Reading a nanobody interface with a Lamin Tail Domain

The starting design is a 119-residue nanobody, modelled against a Lamin Tail Domain from Clostridiaceae, where it sits mainly on strands and their connecting loops. All structures and binding outcomes here are computed, not measured.

Target: METATSNTGIVISDIDKVGEIVTIKNTSGVDVNLEGWTLVSVTGDQRYTFGDFVIKAGASITIASGKSEGDIKWCAANIWNNSGDDFGVLMDDKGSVFSSFED

Starting nanobody: QVKLEESGGGLVQAGRSLRLSCAASEHLSDLALIGWFRQAPGKERESVAVIDIQLDSISYADSVKGRFTISRDNAKKTLYLQMNSLKPEDTAVYYCAALDTDPSSRISWGQGTQVTVSS

Predicted complex (target, then binder):
């Protein structure tokens, strides 16, 4: 592959604020270990720091809060604002923003 | 932690305009994200307009698209929100918020500026 246009992006693809599920997709061509990355709910100043977890190339994973279940459980409390606009951020362990998502 | 101070709020008639300012203690280019949020009485705080500094992208809440414009002046370390065609529903305390590039840092919030839109 000669092109420099490879996408190394790990992106938030959806926030289901009522269902308390965030979906993250690996749109890059490589497996990525998310250890030390953070997922932030901005309006509530809530953050999740990933442990040792590999998101495979092309895969989607779910991070659940509240009563929901997913590939990763964040917490039992509701995180996302059901009645107003919220904003999610995914940062790597160096503080680089890989994705932001307005729900 | 970056320090933020909002100004420019006030009482305004519906249909009129206001411009909010947010003075930052750091260069905006050193941040990961900066934006405007608002909280109306009895409601949860919500996003209004956000600049992702590193991705160089801007997001707006649907309720303000076409009416509000976020902008910045890096030399003055200042973020702006131009609010046109104001509606009573825009009445809220408006907050500036920023996230720096240290992944252990908390989000920095200003003290807020009141915007009241009368019919």
């Amino acid at each position: 592959m000669e092109t420099a246009t490879s996408n190394t992006g790990i992106v938030i693809s959806d926030i289901d604020k009522v269902g308390e599920i965030v979906t993250i997709k690996n749109t890059s061509g490589v497996d990525v270990n998310l250890e030390g990355w953070t997922l932030v709910s901005v309006t509530g100043d809530q953050r999740y720091t990933f442990g040792d977890f590999v998101i495979k190339a092309g895969a989607s994973i779910t991070i659940a809060s509240g009563k929901s279940e997913g590939d990763i459980k964040w917490c039992a409390a509701n995180i996302w604002n059901n009645s107003g606009d919220d904003f999610g951020v995914l940062m790597d362990d160096k503080g680089s923003v890989f994705s932001s998502f307005e729900d | 932690q970056v320090k933020l101070e909002e100004s420019g709020g006030g009482l305004v008639q519906a249909g009129r305009s206001l411009r909010l300012s947010c003075a930052a203690s750091e260069h905006l280019s050193d941040l990961a994200l900066i934006g405007w949020f608002r909280q109306a009485p009895g409601k949860e705080r919500e996003s209004v307009a956000v600049i992702d500094i590193q991705l160089d992208s801007i997001s707006y809440a649907d309720s303000v698209k076409g009416r509000f414009t976020i902008s910045r002046d890096n030399a003055k370390k200042t973020l702006y929100l131009q609010m046109n065609s104001l509606k009573p529903e825009d009445t809220a305390v408006y907050y500036c918020a920023a996230l720096d590039t240290d992944p252990s840092s908390r989000i920095s919030w200003g003290q807020g500026t009141q915007v009241t839109v009368s019919s």

Residues are numbered sequentially along each chain, not by an antibody scheme. The binder's framework does much of the work: F37 and W109 rest against target T43, while E46 and S47 meet target D85. From CDR1 and CDR2, L33 and V50 lean on target F87. In CDR3, L99 touches target M91, and I107 lies against target V42 and D45.

Every mutation is in the binder. Each variant is built on and compared with the reference, the best design up to that point.

Q: Is the T101D variant predicted to bind the target more strongly?

A: No, it appears to bind more weakly. T101, in CDR3, only grazes target M91, K94 and G95, yet with aspartate there the binder has no reliable placement. A carboxylate may be costly to shield from water here, despite the nearby lysine.

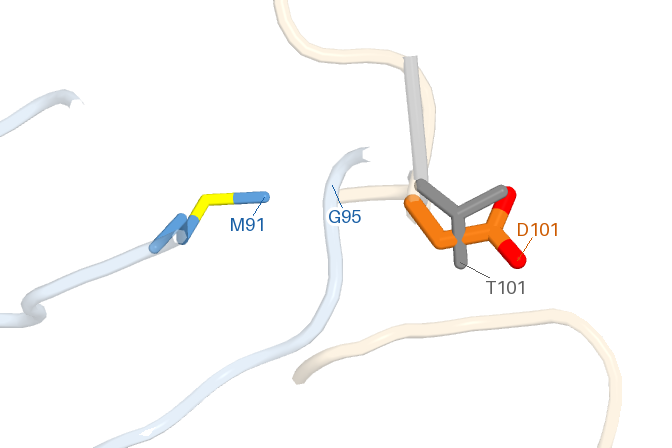
T101D near target M91 and G95, with the old side chain gray, the new one orange and target residues blue. The close-ups each come from a single predicted structure, whose polar contacts are dashed; the description keeps to bonds found in a majority of the models.

Q: Is the interaction likely to be reinforced by L55E?

A: No, it is likely left about as it is. Neither leucine nor glutamate at this CDR2 position keeps a lasting contact, which may be why the charge is tolerated. The reference stands.

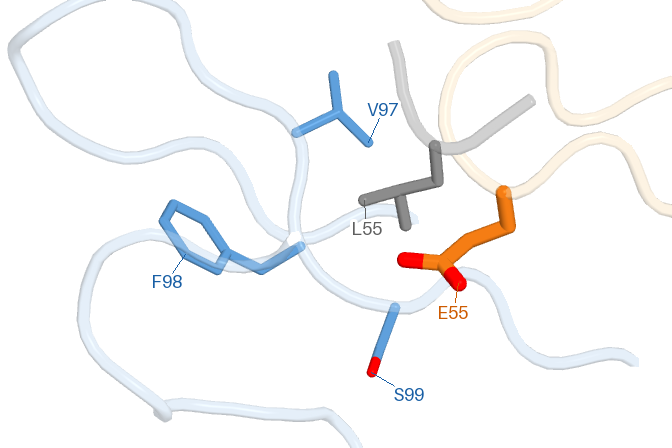
L55E with target V97, F98 and S99.

Q: Is the S105K variant expected to be worse at binding than the reference?

A: No, it is predicted to be better, and it becomes the reference. This CDR3 position hydrogen-bonds to target R47 through its backbone both before and after. Binder L99 gains contact with target V89, but the lysine adds no contact of its own, so the cause is unclear.

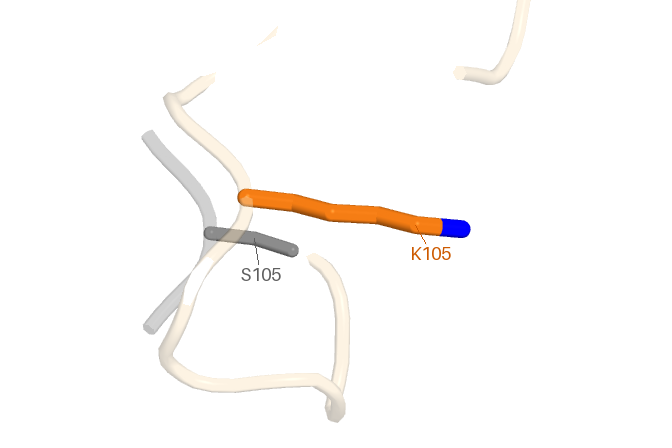
S105K, with no target residue close enough to be drawn.

Q: Is this a worse binder in the prediction after T101H/I107L?

A: Yes, it is predicted to bind worse. H101 gains a hydrogen bond to the backbone of target G95. L107 still touches target V42 and D45 but loses its backbone bond to D45, and binder R106 loses its bond to that residue's backbone too. Loosening this stretch of CDR3 may outweigh the gain.

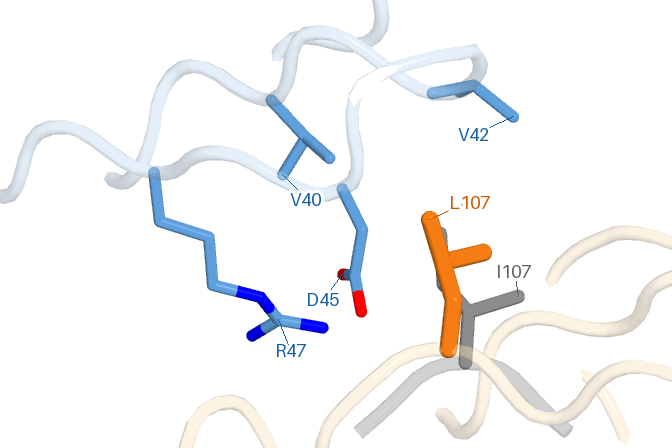
I107L with target V40, V42, D45 and R47.

Q: What does T101I/P103Q/R106K do to predicted binding?

A: It greatly impairs it, leaving no dependable pose. In the reference, P103 makes a backbone hydrogen bond to target R47, and R106 forms a salt bridge with target D45. Removing proline's rigidity could unsettle CDR3, but the three mutations cannot be separated.

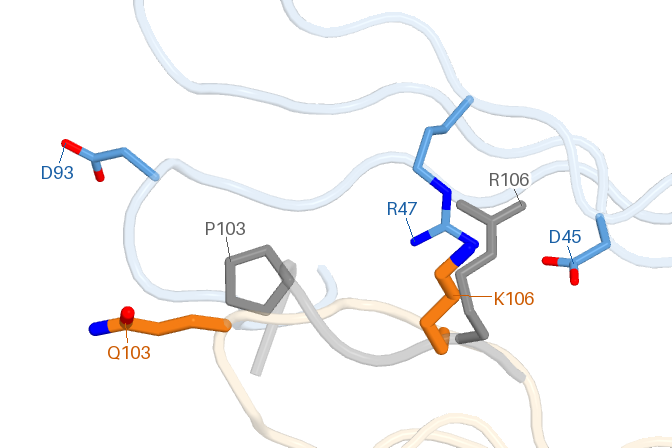
P103Q/R106K near target D45, R47 and D93.

Q: In the prediction, is L55Y/T101I better, worse or a tie?

A: Worse. The tyrosine reaches target N7 and the isoleucine settles against target G95, where the old side chains only brushed the surface. However, binder F37 leaves target T43 and binder S59 leaves target F87, suggesting that peripheral contacts come at the expense of central ones.

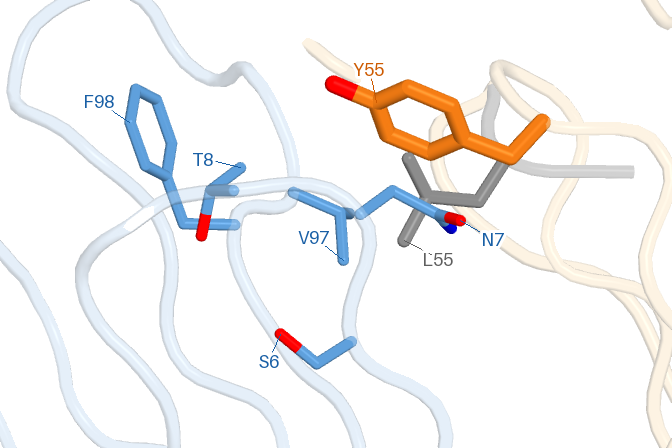
L55Y with target S6, N7, T8, V97 and F98.

Q: Is the L99A/I107A variant predicted to bind more strongly?

A: No, it appears to bind far more weakly, and its position is uncertain. L99 had covered target V89 and M91, and I107 target V42 and D45. Trimming both to methyl groups probably removes too much of CDR3's nonpolar surface at once.

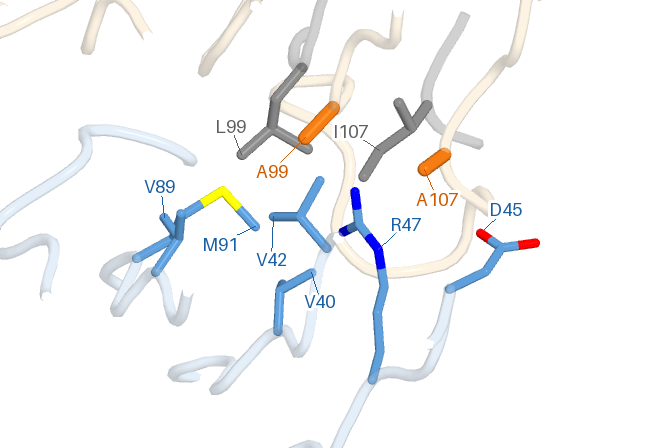
L99A/I107A with target V40, V42, D45, R47, V89 and M91.

Q: Is the interaction likely to be reinforced by S59D/T101I?

A: No, it is likely badly undermined, with no convincing pose. S59, in CDR2, had rested on target F87. An aspartate may fit poorly between that ring and the acidic target E102, although T101I could also be responsible.

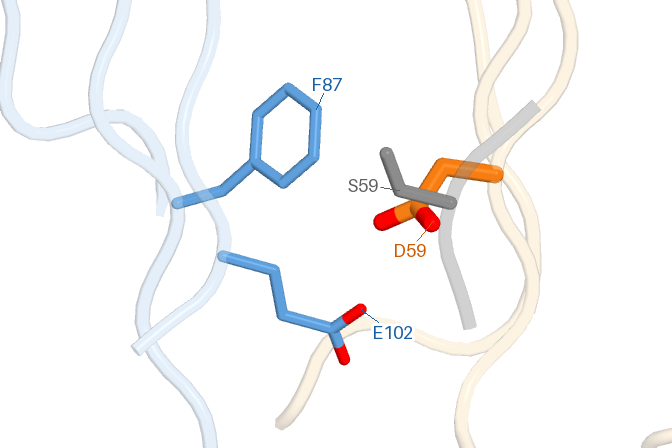
S59D near target F87 and E102.

Q: Is the D52V/T101H variant expected to be worse at binding than the reference?

A: No, it is predicted to be better, and both mutations are carried forward. In CDR2, an aspartate that hardly met the target gives way to a valine lying against target F87 and V97, a natural match for these nonpolar side chains. H101 again bonds to the backbone of target G95. Neither mutation is tested alone.

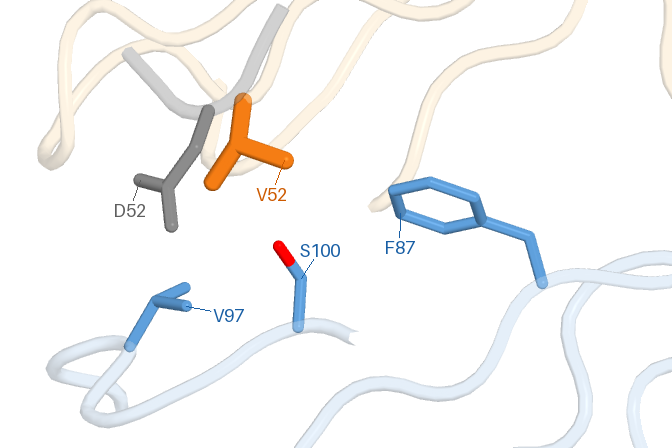
D52V with target F87, V97 and S100.

Q: Is this a worse binder in the prediction after Q54H/K105W?

A: Yes, it is predicted to bind worse. H54, in CDR2, stays against target S96 but loses glutamine's hydrogen bond to the backbone of target V97. W105 adds contacts with target M91 and G95, while binder L33, L55 and L99 each lose one. The rings may displace neighbouring contacts.

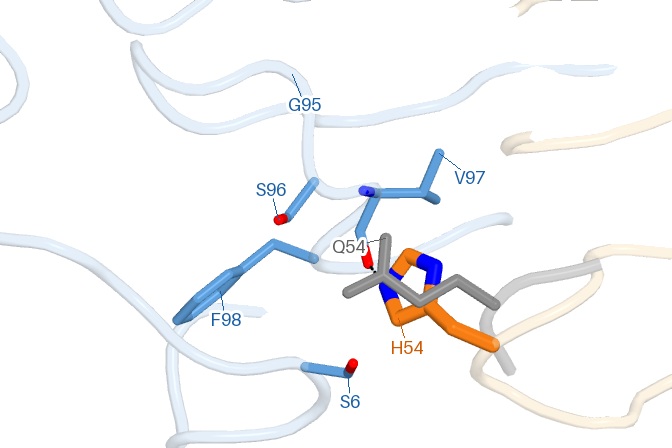
Q54H with target S6, G95, S96, V97 and F98.

Q: What does A32S do to predicted binding?

A: It impairs it. This CDR1 position only skims target V97 with either residue, but binder H101 loses its bond to target G95 and binder L99 slips off target V89. Even an added hydroxyl may disturb how the loops sit.

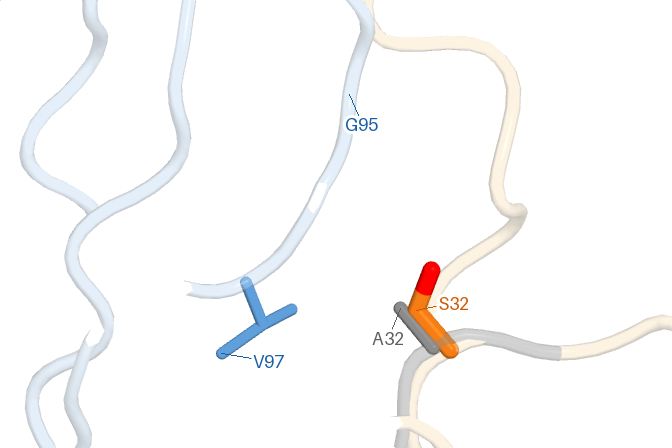
A32S near target G95 and V97.

Q: In the prediction, is R106K/I107G better, worse or a tie?

A: A tie, so the reference stays. K106 touches target D45 without arginine's salt bridge. G107 gives up side-chain contact with target V42 and D45 but keeps the backbone bond to D45, while binder L33 moves onto target V42. Here that backbone bond may matter more than either side chain.

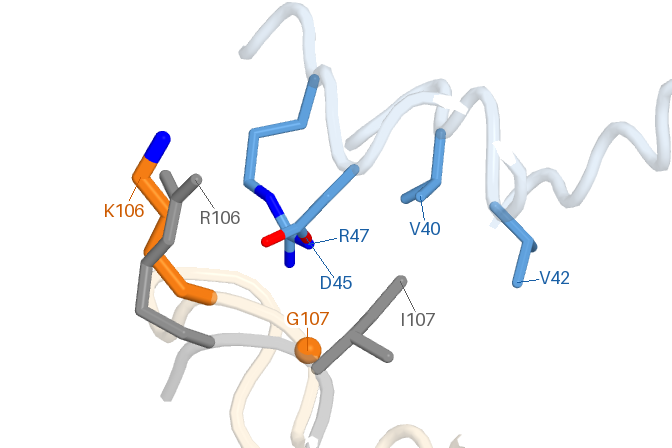
R106K/I107G with target V40, V42, D45 and R47.

Q: Is the H101L/R106H/I107Y variant predicted to bind more strongly?

A: No, it appears to bind far more weakly, without a trustworthy pose. Leucine cannot make histidine's side-chain bond to target G95, histidine is a poor substitute for arginine opposite target D45, and tyrosine may crowd target V42. Any of these could contribute.

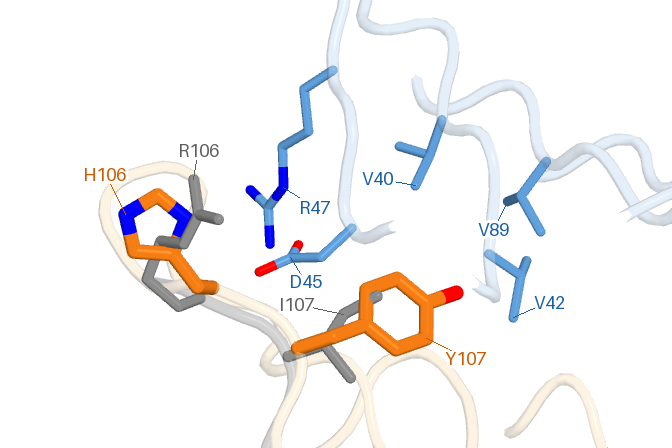
R106H/I107Y with target V40, V42, D45, R47 and V89.

Q: Is the interaction likely to be reinforced by V50L/V52M/R106P?

A: Yes, it is likely reinforced, and this becomes the reference. L50 keeps target F87 and also reaches target S100, while M52 stretches along target V97 to S100. Binder S47 gains hydrogen bonds to target D86 and the F87 backbone. P106 gives up the salt bridge to target D45, so the longer nonpolar CDR2 side chains are a plausible source of the gain.

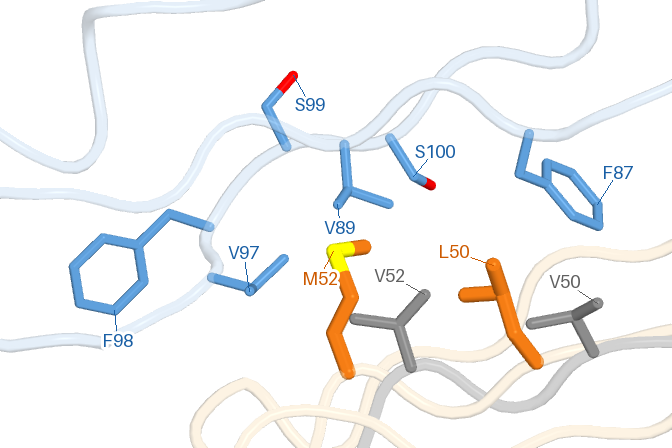
V50L/V52M with target F87, V89 and V97 to S100.

Q: Is the A32Y variant expected to be worse at binding than the reference?

A: Yes, far worse in the prediction. Where alanine made only glancing contact, tyrosine presses on target M91 and G95 to V97 and hydrogen-bonds to the target loop's backbone. Yet binder S47 loses both new bonds and binder M52 leaves target F98. The ring may wedge the binder out of position.

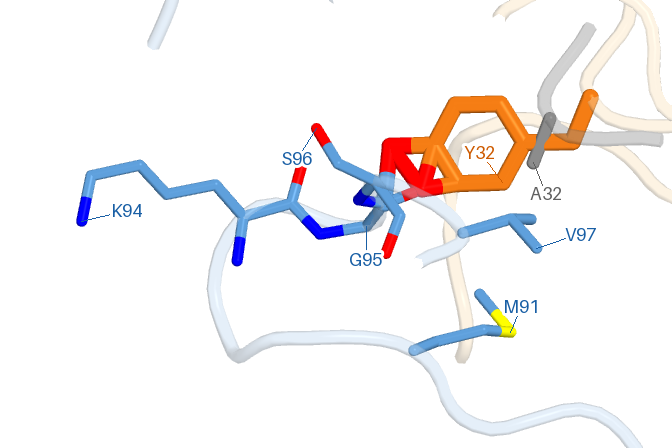
A32Y with target M91 and K94 to V97.

Q: Is this a worse binder in the prediction after L50V/M52D?

A: Yes, it is predicted to bind worse. With the starting residues restored, V50 touches only target F87, and D52 offers a hydrogen bond to target S100 in place of methionine's broad contact. Binder S47 also loses its bonds to target D86 and F87. Since P106 remains, this supports the value of L50 and M52 as a pair.

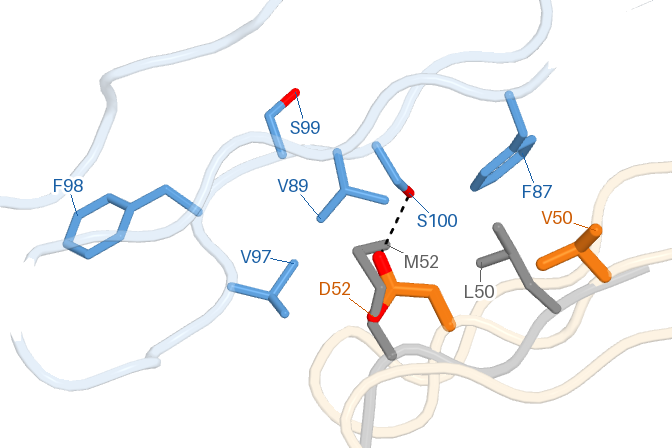
L50V/M52D with target F87, V89 and V97 to S100.

Q: What does L99F do to predicted binding?

A: It impairs it. Leucine touches target M91, whereas phenylalanine also reaches target V40, V42 and V89. The chemistry looks suitable, so the contacts do not explain the decline.

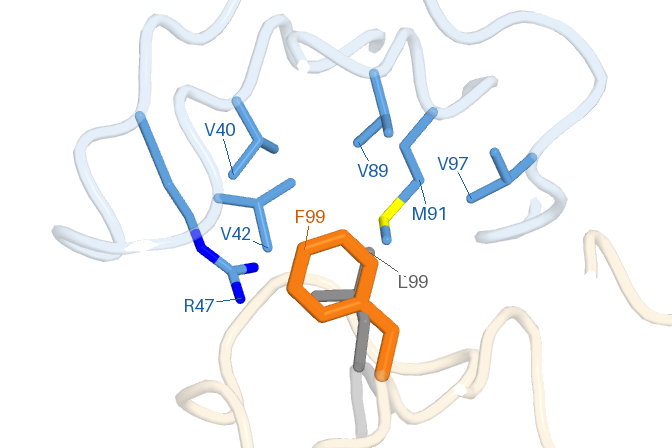
L99F with target V40, V42, R47, V89, M91 and V97.

Q: In the prediction, is L33G/M52Y/Q54R better, worse or a tie?

A: Far worse, with no reliable placement. Glycine removes the side chain that met target V89, tyrosine replaces the flexible methionine along target V97 to S100, and arginine adds charge near target S96. Lost packing and a poorly fitting ring may both contribute.

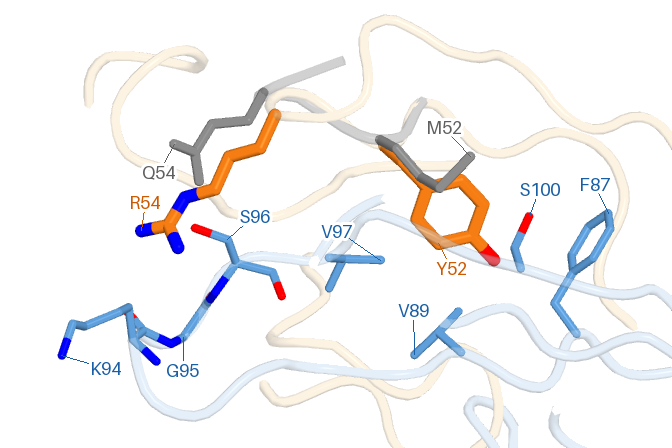
M52Y/Q54R laid onto the earlier design's pose, with target F87, V89, K94 to V97 and S100.

Q: Is the L33G/L50G/I107V variant predicted to bind more strongly?

A: No, it appears to bind more weakly. V107 preserves isoleucine's contacts, but the glycines give up those with target V89, F87 and S100, and binder S47 loses its bonds to target D86 and F87. Uncovering this largely nonpolar patch is the likelier cost.

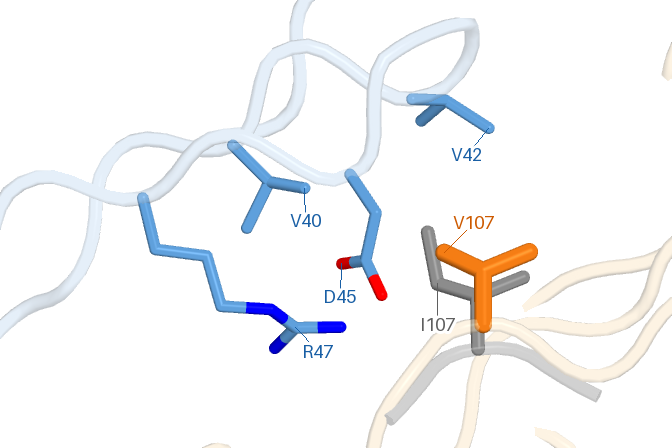
I107V with target V40, V42, D45 and R47.

The best design overall carries V50L/D52M/T101H/S105K/R106P. It is predicted to bind far better than the start, with moderate confidence in the modelled interface.

Final nanobody: QVKLEESGGGLVQAGRSLRLSCAASEHLSDLALIGWFRQAPGKERESVALIMIQLDSISYADSVKGRFTISRDNAKKTLYLQMNSLKPEDTAVYYCAALDHDPSKPISWGQGTQVTVSS

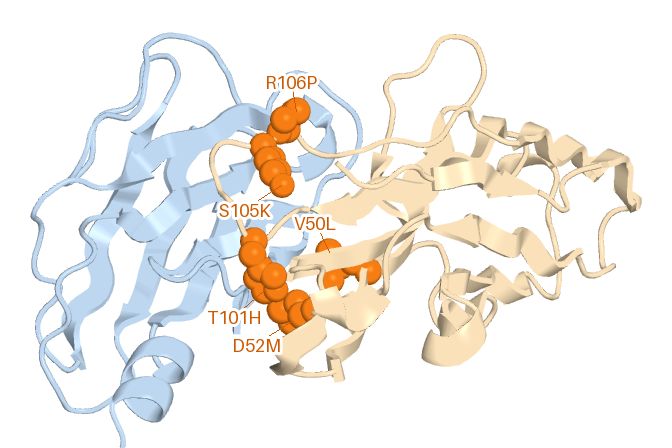
The final complex, with the target pale blue, the binder pale orange and side chains that differ from the start as orange spheres.

The predictions favor medium-sized nonpolar side chains over target F87, V89, M91 and V97 to S100, supplied by binder L33, L99 and especially the L50 and M52 pair. Framework F37 and W109 cover target T43, and the small, polar binder S47 bonds to target D85 through F87. CDR3 fares best with its backbone bonds to target D45 and R47 intact. Both better designs with histidine at binder 101 use it to bond to target G95, while the salt bridge from binder 106 appears dispensable.

The predictions disfavor aspartate at binder 101, serine or tyrosine in place of A32, phenylalanine at 99, and stripping two nonpolar side chains at once. Extra contacts alone are a poor guide, since large rings repeatedly add them in variants that are predicted to bind worse.